# Nanobody substitutions against a Rhizobium RelE/ParE family toxin

A tryptophan, set among charged and aliphatic residues on a largely helical surface, marked the binding site on this type II toxin-antitoxin system RelE/ParE family toxin from Rhizobium. All structures and binding outcomes below came from computational prediction, not measurement.

Target sequence: MVAYRFYARADEAQDKIWSDTVEASGEKPADACILGLHAYLQRLCRDRLIWRRLPQRLAVQRSAYIGRYEHHYVFLREFDSGDLGVMSVLQNV

Starting nanobody (VHH): DVQLQASGGGSVQAGGSLRLSCVASQNVDNFPILGWYRQVPGSQRERVALIIFGNPNYAGSVEGRFTISRDNAKNSIYLQMNNLKPEDSAVYYCRAADDEFYWGQGTQVTVSS

Computed backbone of the complex, before any changes:
Amino acid sequence: MVAYRFYARADEAQDKIWSDTVEASGEKPADACILGLHAYLQRLCRDRLIWRRLPQRLAVQRSAYIGRYEHHYVFLREFDSGDLGVMSVLQNV
Amino acid sequence: DVQLQASGGGSVQAGGSLRLSCVASQNVDNFPILGWYRQVPGSQRERVALIIFGNPNYAGSVEGRFTISRDNAKNSIYLQMNNLKPEDSAVYYCRAADDEFYWGQGTQVTVSS
């Protein structure tokens, strides 16, 4: 079982990324984007050394982190269990 | 090419259960994306449950009620749907994707209150 979970906002963003990419470029690029996002999250779950904290001024929670996958920023938290929470995904324009 | 055939839809009262099946024409254990989407008339297809790199991933609206699984020996993907709600009414499509993508034909699920 993979040790990451999506918050509602991030889950909606994932679906919007897929549907927008299908419309712009087709289903193959959309699938590739989603697969790459999940592969990136799995890598984060395996290697906590690559986790990057949010700047203290921007962090609402003590365990807040930021990642980047291609044209997207991924906002993350660590649960008490050690699982990774995906709080939001924003496209980097 | 992979052919996907979905079945198991039907009509059920709210709170009821259904099990959807999707049989593939070849082995499905190598597809990094396997699972189910659904569509209500006038809307885009939406994710219900996917197995991504072998790991289940559920839409928030179905988490805890639906369970996706696969049986590689039978080239099949299943969706167990419990505690069904009227908002779950849709046409359900199975999908497999790697370098190519394949959609099954839809199976209608209708949940009455």
């Amino acid at each position: 079982m993979v040790a990451y979970r999506f918050y509602a906002r991030a889950d909606e963003a994932q679906d919007k990324i897929w549907s927008d990419t299908v419309e712009a470029s087709g289903e193959k690029p959309a699938d590739a984007c989603i697969l790459g996002l999940h592969a990136y999250l799995q890598r984060l779950c395996r290697d906590r050394l690559i986790w990057r904290r949010l700047p203290q001024r921007l962090a609402v929670q003590r365990s807040a982190y930021i990642g980047r996958y291609e044209h997207h920023y991924v906002f993350l938290r660590e649960f008490d269990s050690g699982d990774l929470g995906v709080m939001s995904v924003l496209q980097n324009v | 090419d992979v052919q996907l055939q979905a079945s198991g839809g039907g009509s059920v009262q709210a709170g009821g259960s259904l099990r959807l099946s999707c049989v593939a024409s070849q082995n499905v254990d190598n597809f990094p994306i396997l699972g189910w989407y659904r569509q209500v008339p006038g809307s885009q297809r939406e994710r219900v449950a996917l197995i991504i790199f072998g790991n289940p991933n559920y839409a928030g609206s179905v988490e805890g009620r639906f369970t996706i699984s696969r049986d590689n020996a039978k080239n099949s993907i299943y969706l167990q749907m419990n505690n069904l709600k009227p908002e779950d009414s849709a046409v359900y499509y199975c999908r497999a994707a790697d370098d190519e993508f394949y959609w099954g034909q839809g199976t209608q699920v209708t949940v009455s209150s």

Numbering is sequential along each chain, not by an antibody scheme. Initially, the binder's CDR1 and CDR2 lay mainly along target L35, H38, A39 and Q42, while CDR3 met target E27, K28 and D31. In the framework, binder Y37 touched the tryptophan, W18, and binder R47 paired with target D11 and D15. Each variant was made from the best design so far, called the parent, and all substitutions were in the binder.

## 1. N55→V

N55, in CDR2, rested against target V2. Per the model, binding moved upward after N55→V, and the substitution was carried forward. Valine only grazed target Q42, so the contacts did not explain the gain.

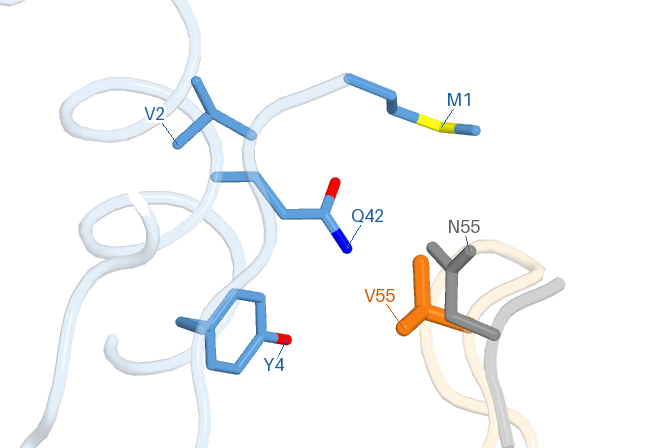
N55→V near target M1, V2, Y4 and Q42, with the old side chain gray, the new one orange and target residues blue. The close-ups each come from a single predicted structure, whose polar contacts are dashed; a bond that most other predictions lack is treated as absent in the text.

## 2. D99→Y

D99, in CDR3, made a backbone hydrogen bond to target K28. D99→Y made for a far worse predicted binder and was discarded. No reliable pose emerged. The bulky ring may have disturbed the loop, or the negative charge near K28 may have been missed.

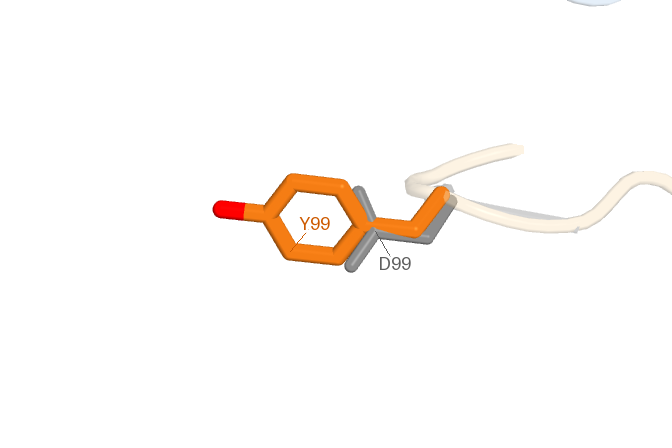
D99→Y, with no target residue close enough to be drawn.

## 3. I33→V + F53→Y

I33, in CDR1, contacted target D31 and L35, while F53, in CDR2, covered target L35 and A39. The variant was predicted to bind far more weakly than the parent, which was retained. Its placement was uncertain. Either a shorter side chain or a hydroxyl near nonpolar surface could have spoiled the fit around L35.

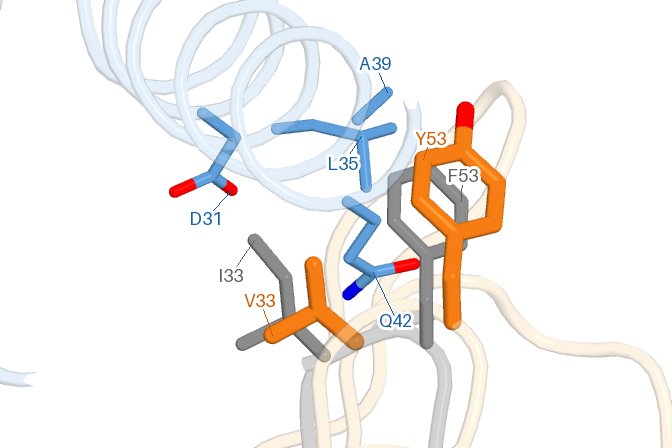
I33→V + F53→Y near target D31, L35, A39 and Q42.

## 4. F53→Y + R95→A

F53 lay over target L35 and A39, and R95, in CDR3, formed salt bridges with target E27 and D31. Modelled binding fell steeply, and the pair was dropped. Again, no dependable pose was found. Alanine could not supply those salt bridges, but F53→Y, shared with variant 3, was also suspect.

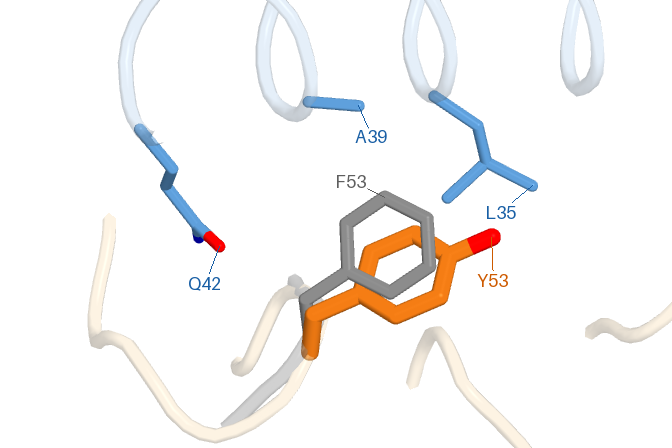
F53→Y near target L35, A39 and Q42, with the variant laid onto the earlier design's pose.

## 5. P32→K

P32, in CDR1, leaned on target L35. P32→K made for a better predicted binder and joined N55→V in the parent. Lysine kept the L35 contact, and binder E100 gained packing against target K28. No new salt bridge appeared, so the benefit may have come from a more flexible loop or longer-range attraction to the site's acidic residues.

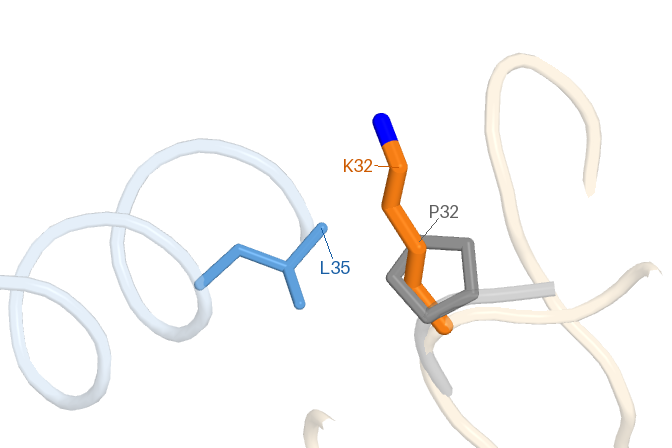
P32→K beside target L35.

## 6. A97→V

A97, in CDR3, lightly brushed target D31. The variant was predicted to be roughly equivalent to the parent and was not adopted. Valine settled against D31 while binder I33 lost its contact there, suggesting that one contact had merely replaced another.

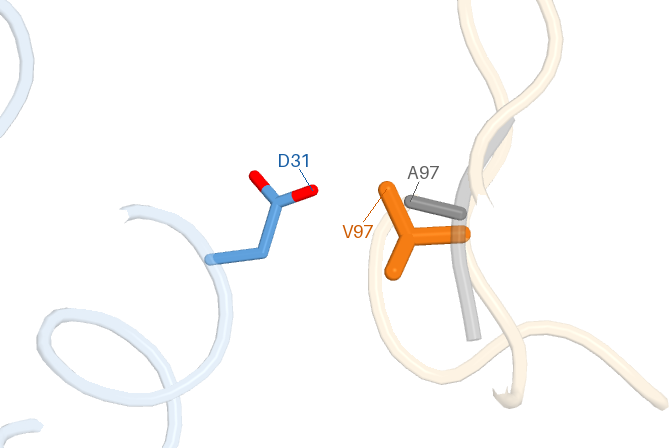
A97→V beside target D31.

## 7. I33→K + D99→N

I33 touched target D31 and L35, and D99 now only skimmed target K28. Computed binding moved downward, so the parent stood. K33 formed a salt bridge with D31 and still reached L35, while N99 remained marginal. Binder F53 gained contact with target Q42, but binder E100 lost its packing on K28. The new ion pair may not have repaid the cost of partly burying a lysine, although removing the charge at 99 could also have mattered.

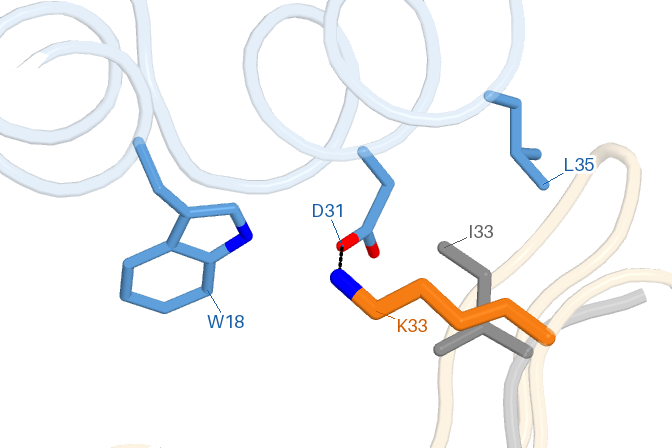
I33→K near target W18, D31 and L35.

## 8. I52→W

I52, in CDR2, sat against target H38. I52→W made for a much worse predicted binder and was rejected. Tryptophan reached target I34 as well as H38, and binder F53 gained target H38 and Q42. However, binder I33 lost D31, E100 lost its K28 packing, and F101 shifted from E27 to D31. The large ring probably nudged the other loops out of position.

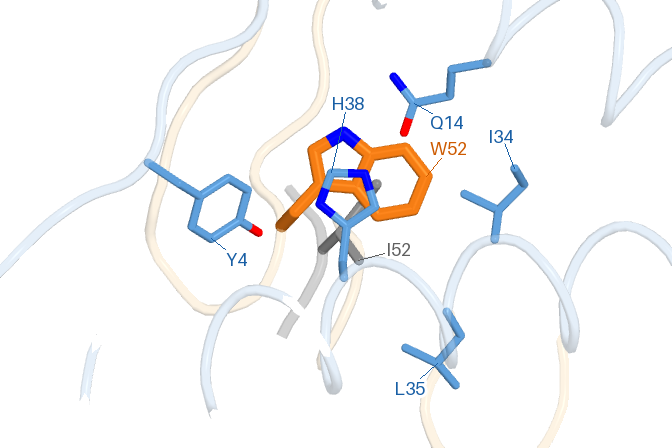
I52→W near target Y4, Q14, I34, L35 and H38.

## 9. F53→I + E100→Y

F53 contacted target L35 and A39, while E100, in CDR3, lay against target K28 and formed a salt bridge with it. The variant was predicted to bind about as well as the parent, which stayed in place.

I53 kept L35 and A39 and added packing and a backbone hydrogen bond with target Q42. Binder V55 reached target Y4 and Q42, and binder N57 hydrogen-bonded to target Q14. Y100 made no lasting contact, and binder F101 lost K28. Gains around CDR2 plausibly offset losses in CDR3.

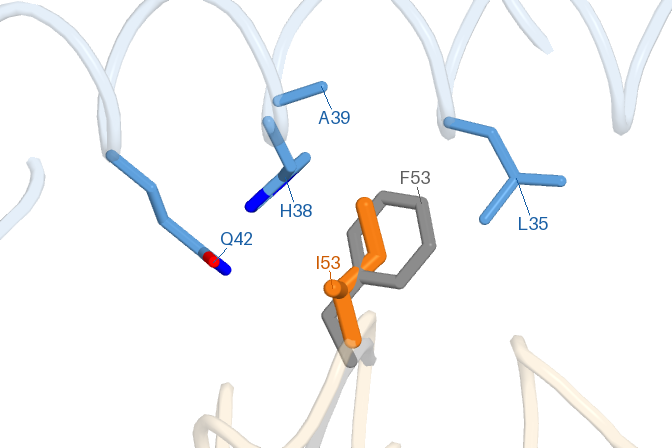
F53→I near target L35, H38, A39 and Q42.

## 10. F101→Y

F101, in CDR3, rested on target E27 and K28. Modelled binding moved neither up nor down appreciably, and F101→Y was not kept. Tyrosine preserved both contacts, while binder F53 picked up target H38. The ring seemed to do the work, with little contribution from the hydroxyl.

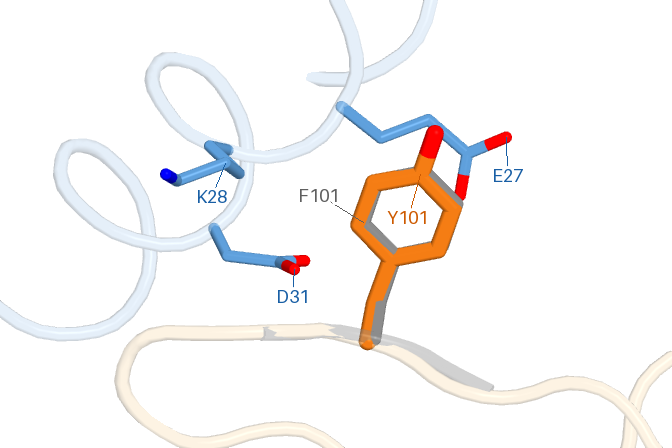
F101→Y near target E27, K28 and D31.

## 11. I33→W + R95→H

I33 adjoined target D31 and L35, and R95 bridged target E27 and D31. The pair made for a far worse predicted binder and was set aside.

W33 added target I34, while H95 touched and hydrogen-bonded to D31 but formed neither salt bridge. Binder Q44 met target S19 and E23, and binder F53 met Q42, whereas binder E100 lost its K28 packing and F101 lost E27. Crowding at 33, the shorter and mostly neutral histidine, or both may have shifted the pose.

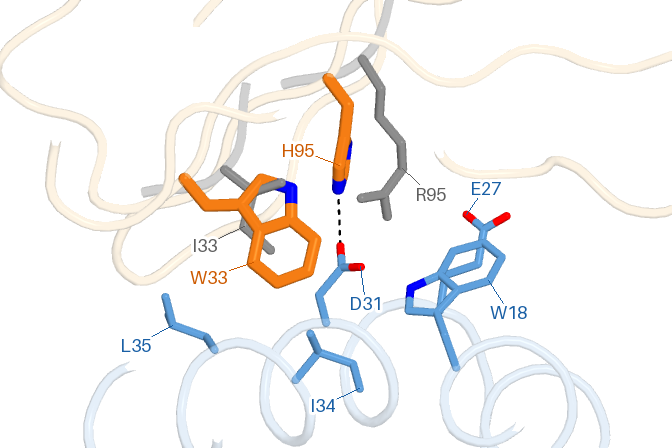
I33→W + R95→H near target W18, E27, D31, I34 and L35.

## 12. R95→K

R95 paired with the carboxylates of target E27 and D31. The variant was predicted to match the parent, so arginine was retained. Lysine preserved both salt bridges, and binder W103 gained packing against E27. A long, positively charged side chain appeared sufficient here.

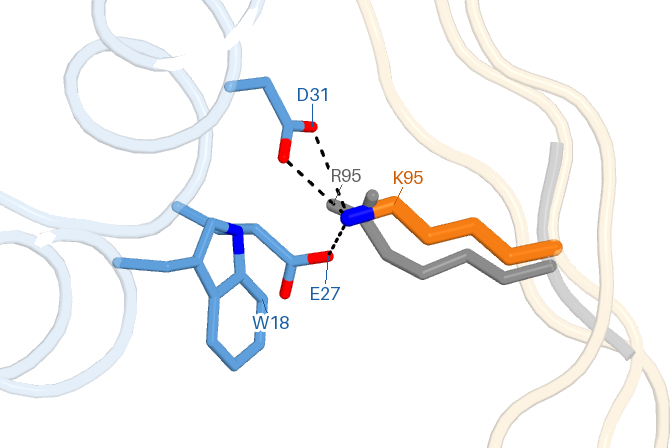
R95→K near target W18, E27 and D31.

## 13. I33→R + I52→S

I33 lay against target D31 and L35, and I52 against target H38. Per the model, binding dropped sharply, and neither substitution was kept. The complex could not be placed with confidence. Replacing both isoleucines with polar residues probably weakened the nonpolar cover of the target helix, though their effects were not separated.

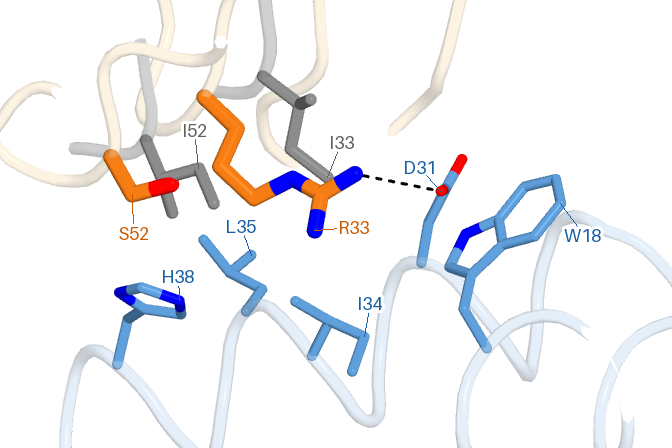
I33→R + I52→S near target W18, D31, I34, L35 and H38.

## 14. K32→D

K32 touched target L35. K32→D made for a worse predicted binder, and lysine stayed. Aspartate also touched L35, so the contacts did not account for the decline. Together with variant 5, the result suggested a preference for positive charge, perhaps owing to target D31 on the same helix.

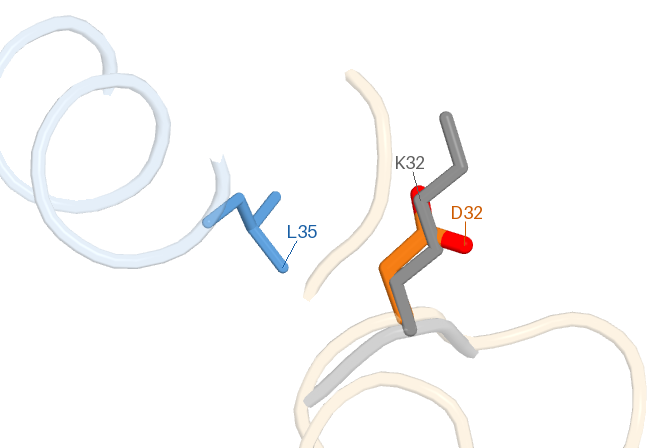
K32→D beside target L35.

## 15. Y58→R + R95→I

Y58, in CDR2, made only glancing contact with target D11, while R95 held the salt bridges to target E27 and D31. The variant was a far weaker predicted binder than the parent and was discarded. No trustworthy pose resulted. Losing the charge at 95 was a likely cause, consistent with variants 4, 11 and 12, although each such loss came with a second substitution.

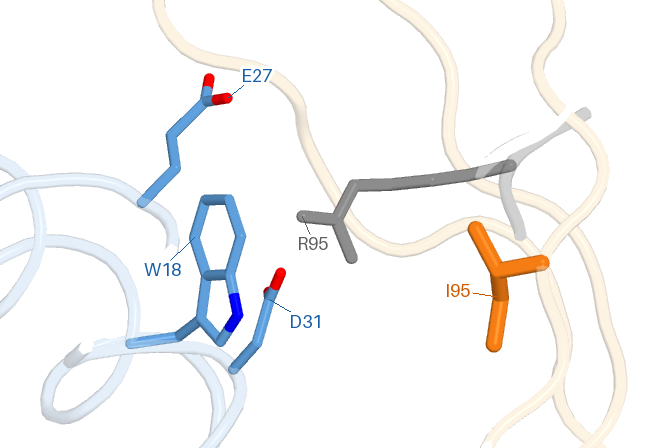
R95→I near target W18, E27 and D31.

## 16. F53→I + Y58→N

F53 covered target L35 and A39, and Y58 grazed target D11. Computed binding moved upward, and both substitutions were carried forward.

I53 kept L35 and A39 and added packing and a backbone hydrogen bond with target Q42. Binder V55 reached target Y4, binder N57 hydrogen-bonded to target Q14, and N58 remained peripheral. These gains echoed variant 9, this time with E100 intact. Isoleucine may have let CDR2 sit closer, but neither substitution was tested alone.

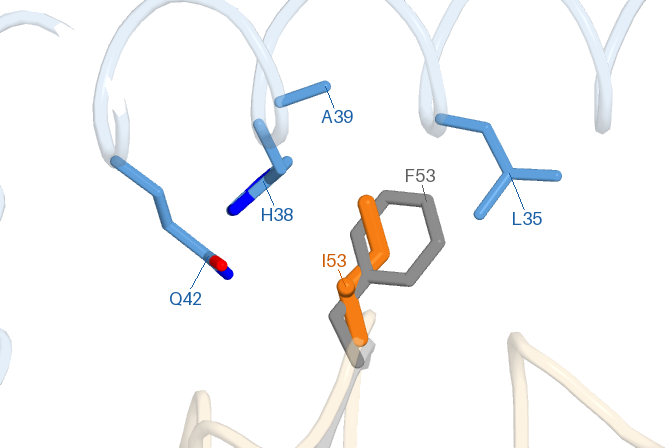
F53→I near target L35, H38, A39 and Q42.

## Final design

The best design carried P32→K + F53→I + N55→V + Y58→N. It was predicted to bind far better than the starting nanobody, with a confidently modelled interface.

Final sequence: DVQLQASGGGSVQAGGSLRLSCVASQNVDNFKILGWYRQVPGSQRERVALIIIGVPNNAGSVEGRFTISRDNAKNSIYLQMNNLKPEDSAVYYCRAADDEFYWGQGTQVTVSS

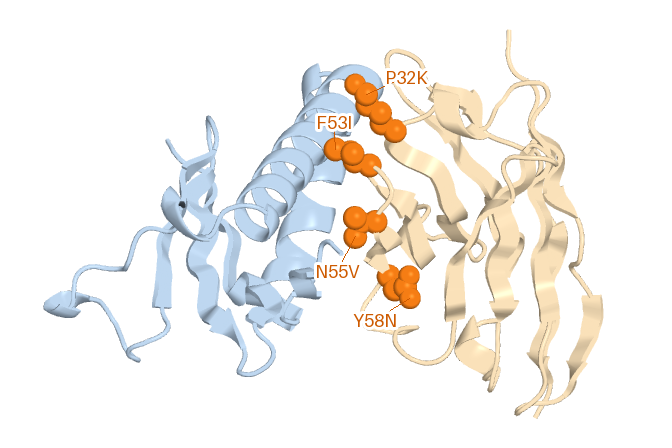
The final complex, with the target pale blue, the binder pale orange and side chains differing from the start as orange spheres.

## What the predictions favored

Along target L35, H38, A39 and Q42, the predictions favored medium-sized aliphatic side chains, with isoleucine at binder positions 33, 52 and 53. Valine was favored at 55, near target Y4, and lysine over proline or aspartate at 32.

Target E27 and D31 appeared to need arginine or lysine at binder position 95. Beside target K28, the best design kept glutamate at 100 and an aromatic ring at 101, where phenylalanine and tyrosine served equally. Binder R47, paired with target D11 and D15, and binder W103, hydrogen-bonded to target E27, also supported the interface but were never varied.

The predictions disfavored tryptophan at 52, tyrosine at 99 and aspartate at 32. With less certainty, because they arose only in pairs, they also argued against replacing I33, placing serine at 52 or tyrosine at 53, and removing the positive charge at 95.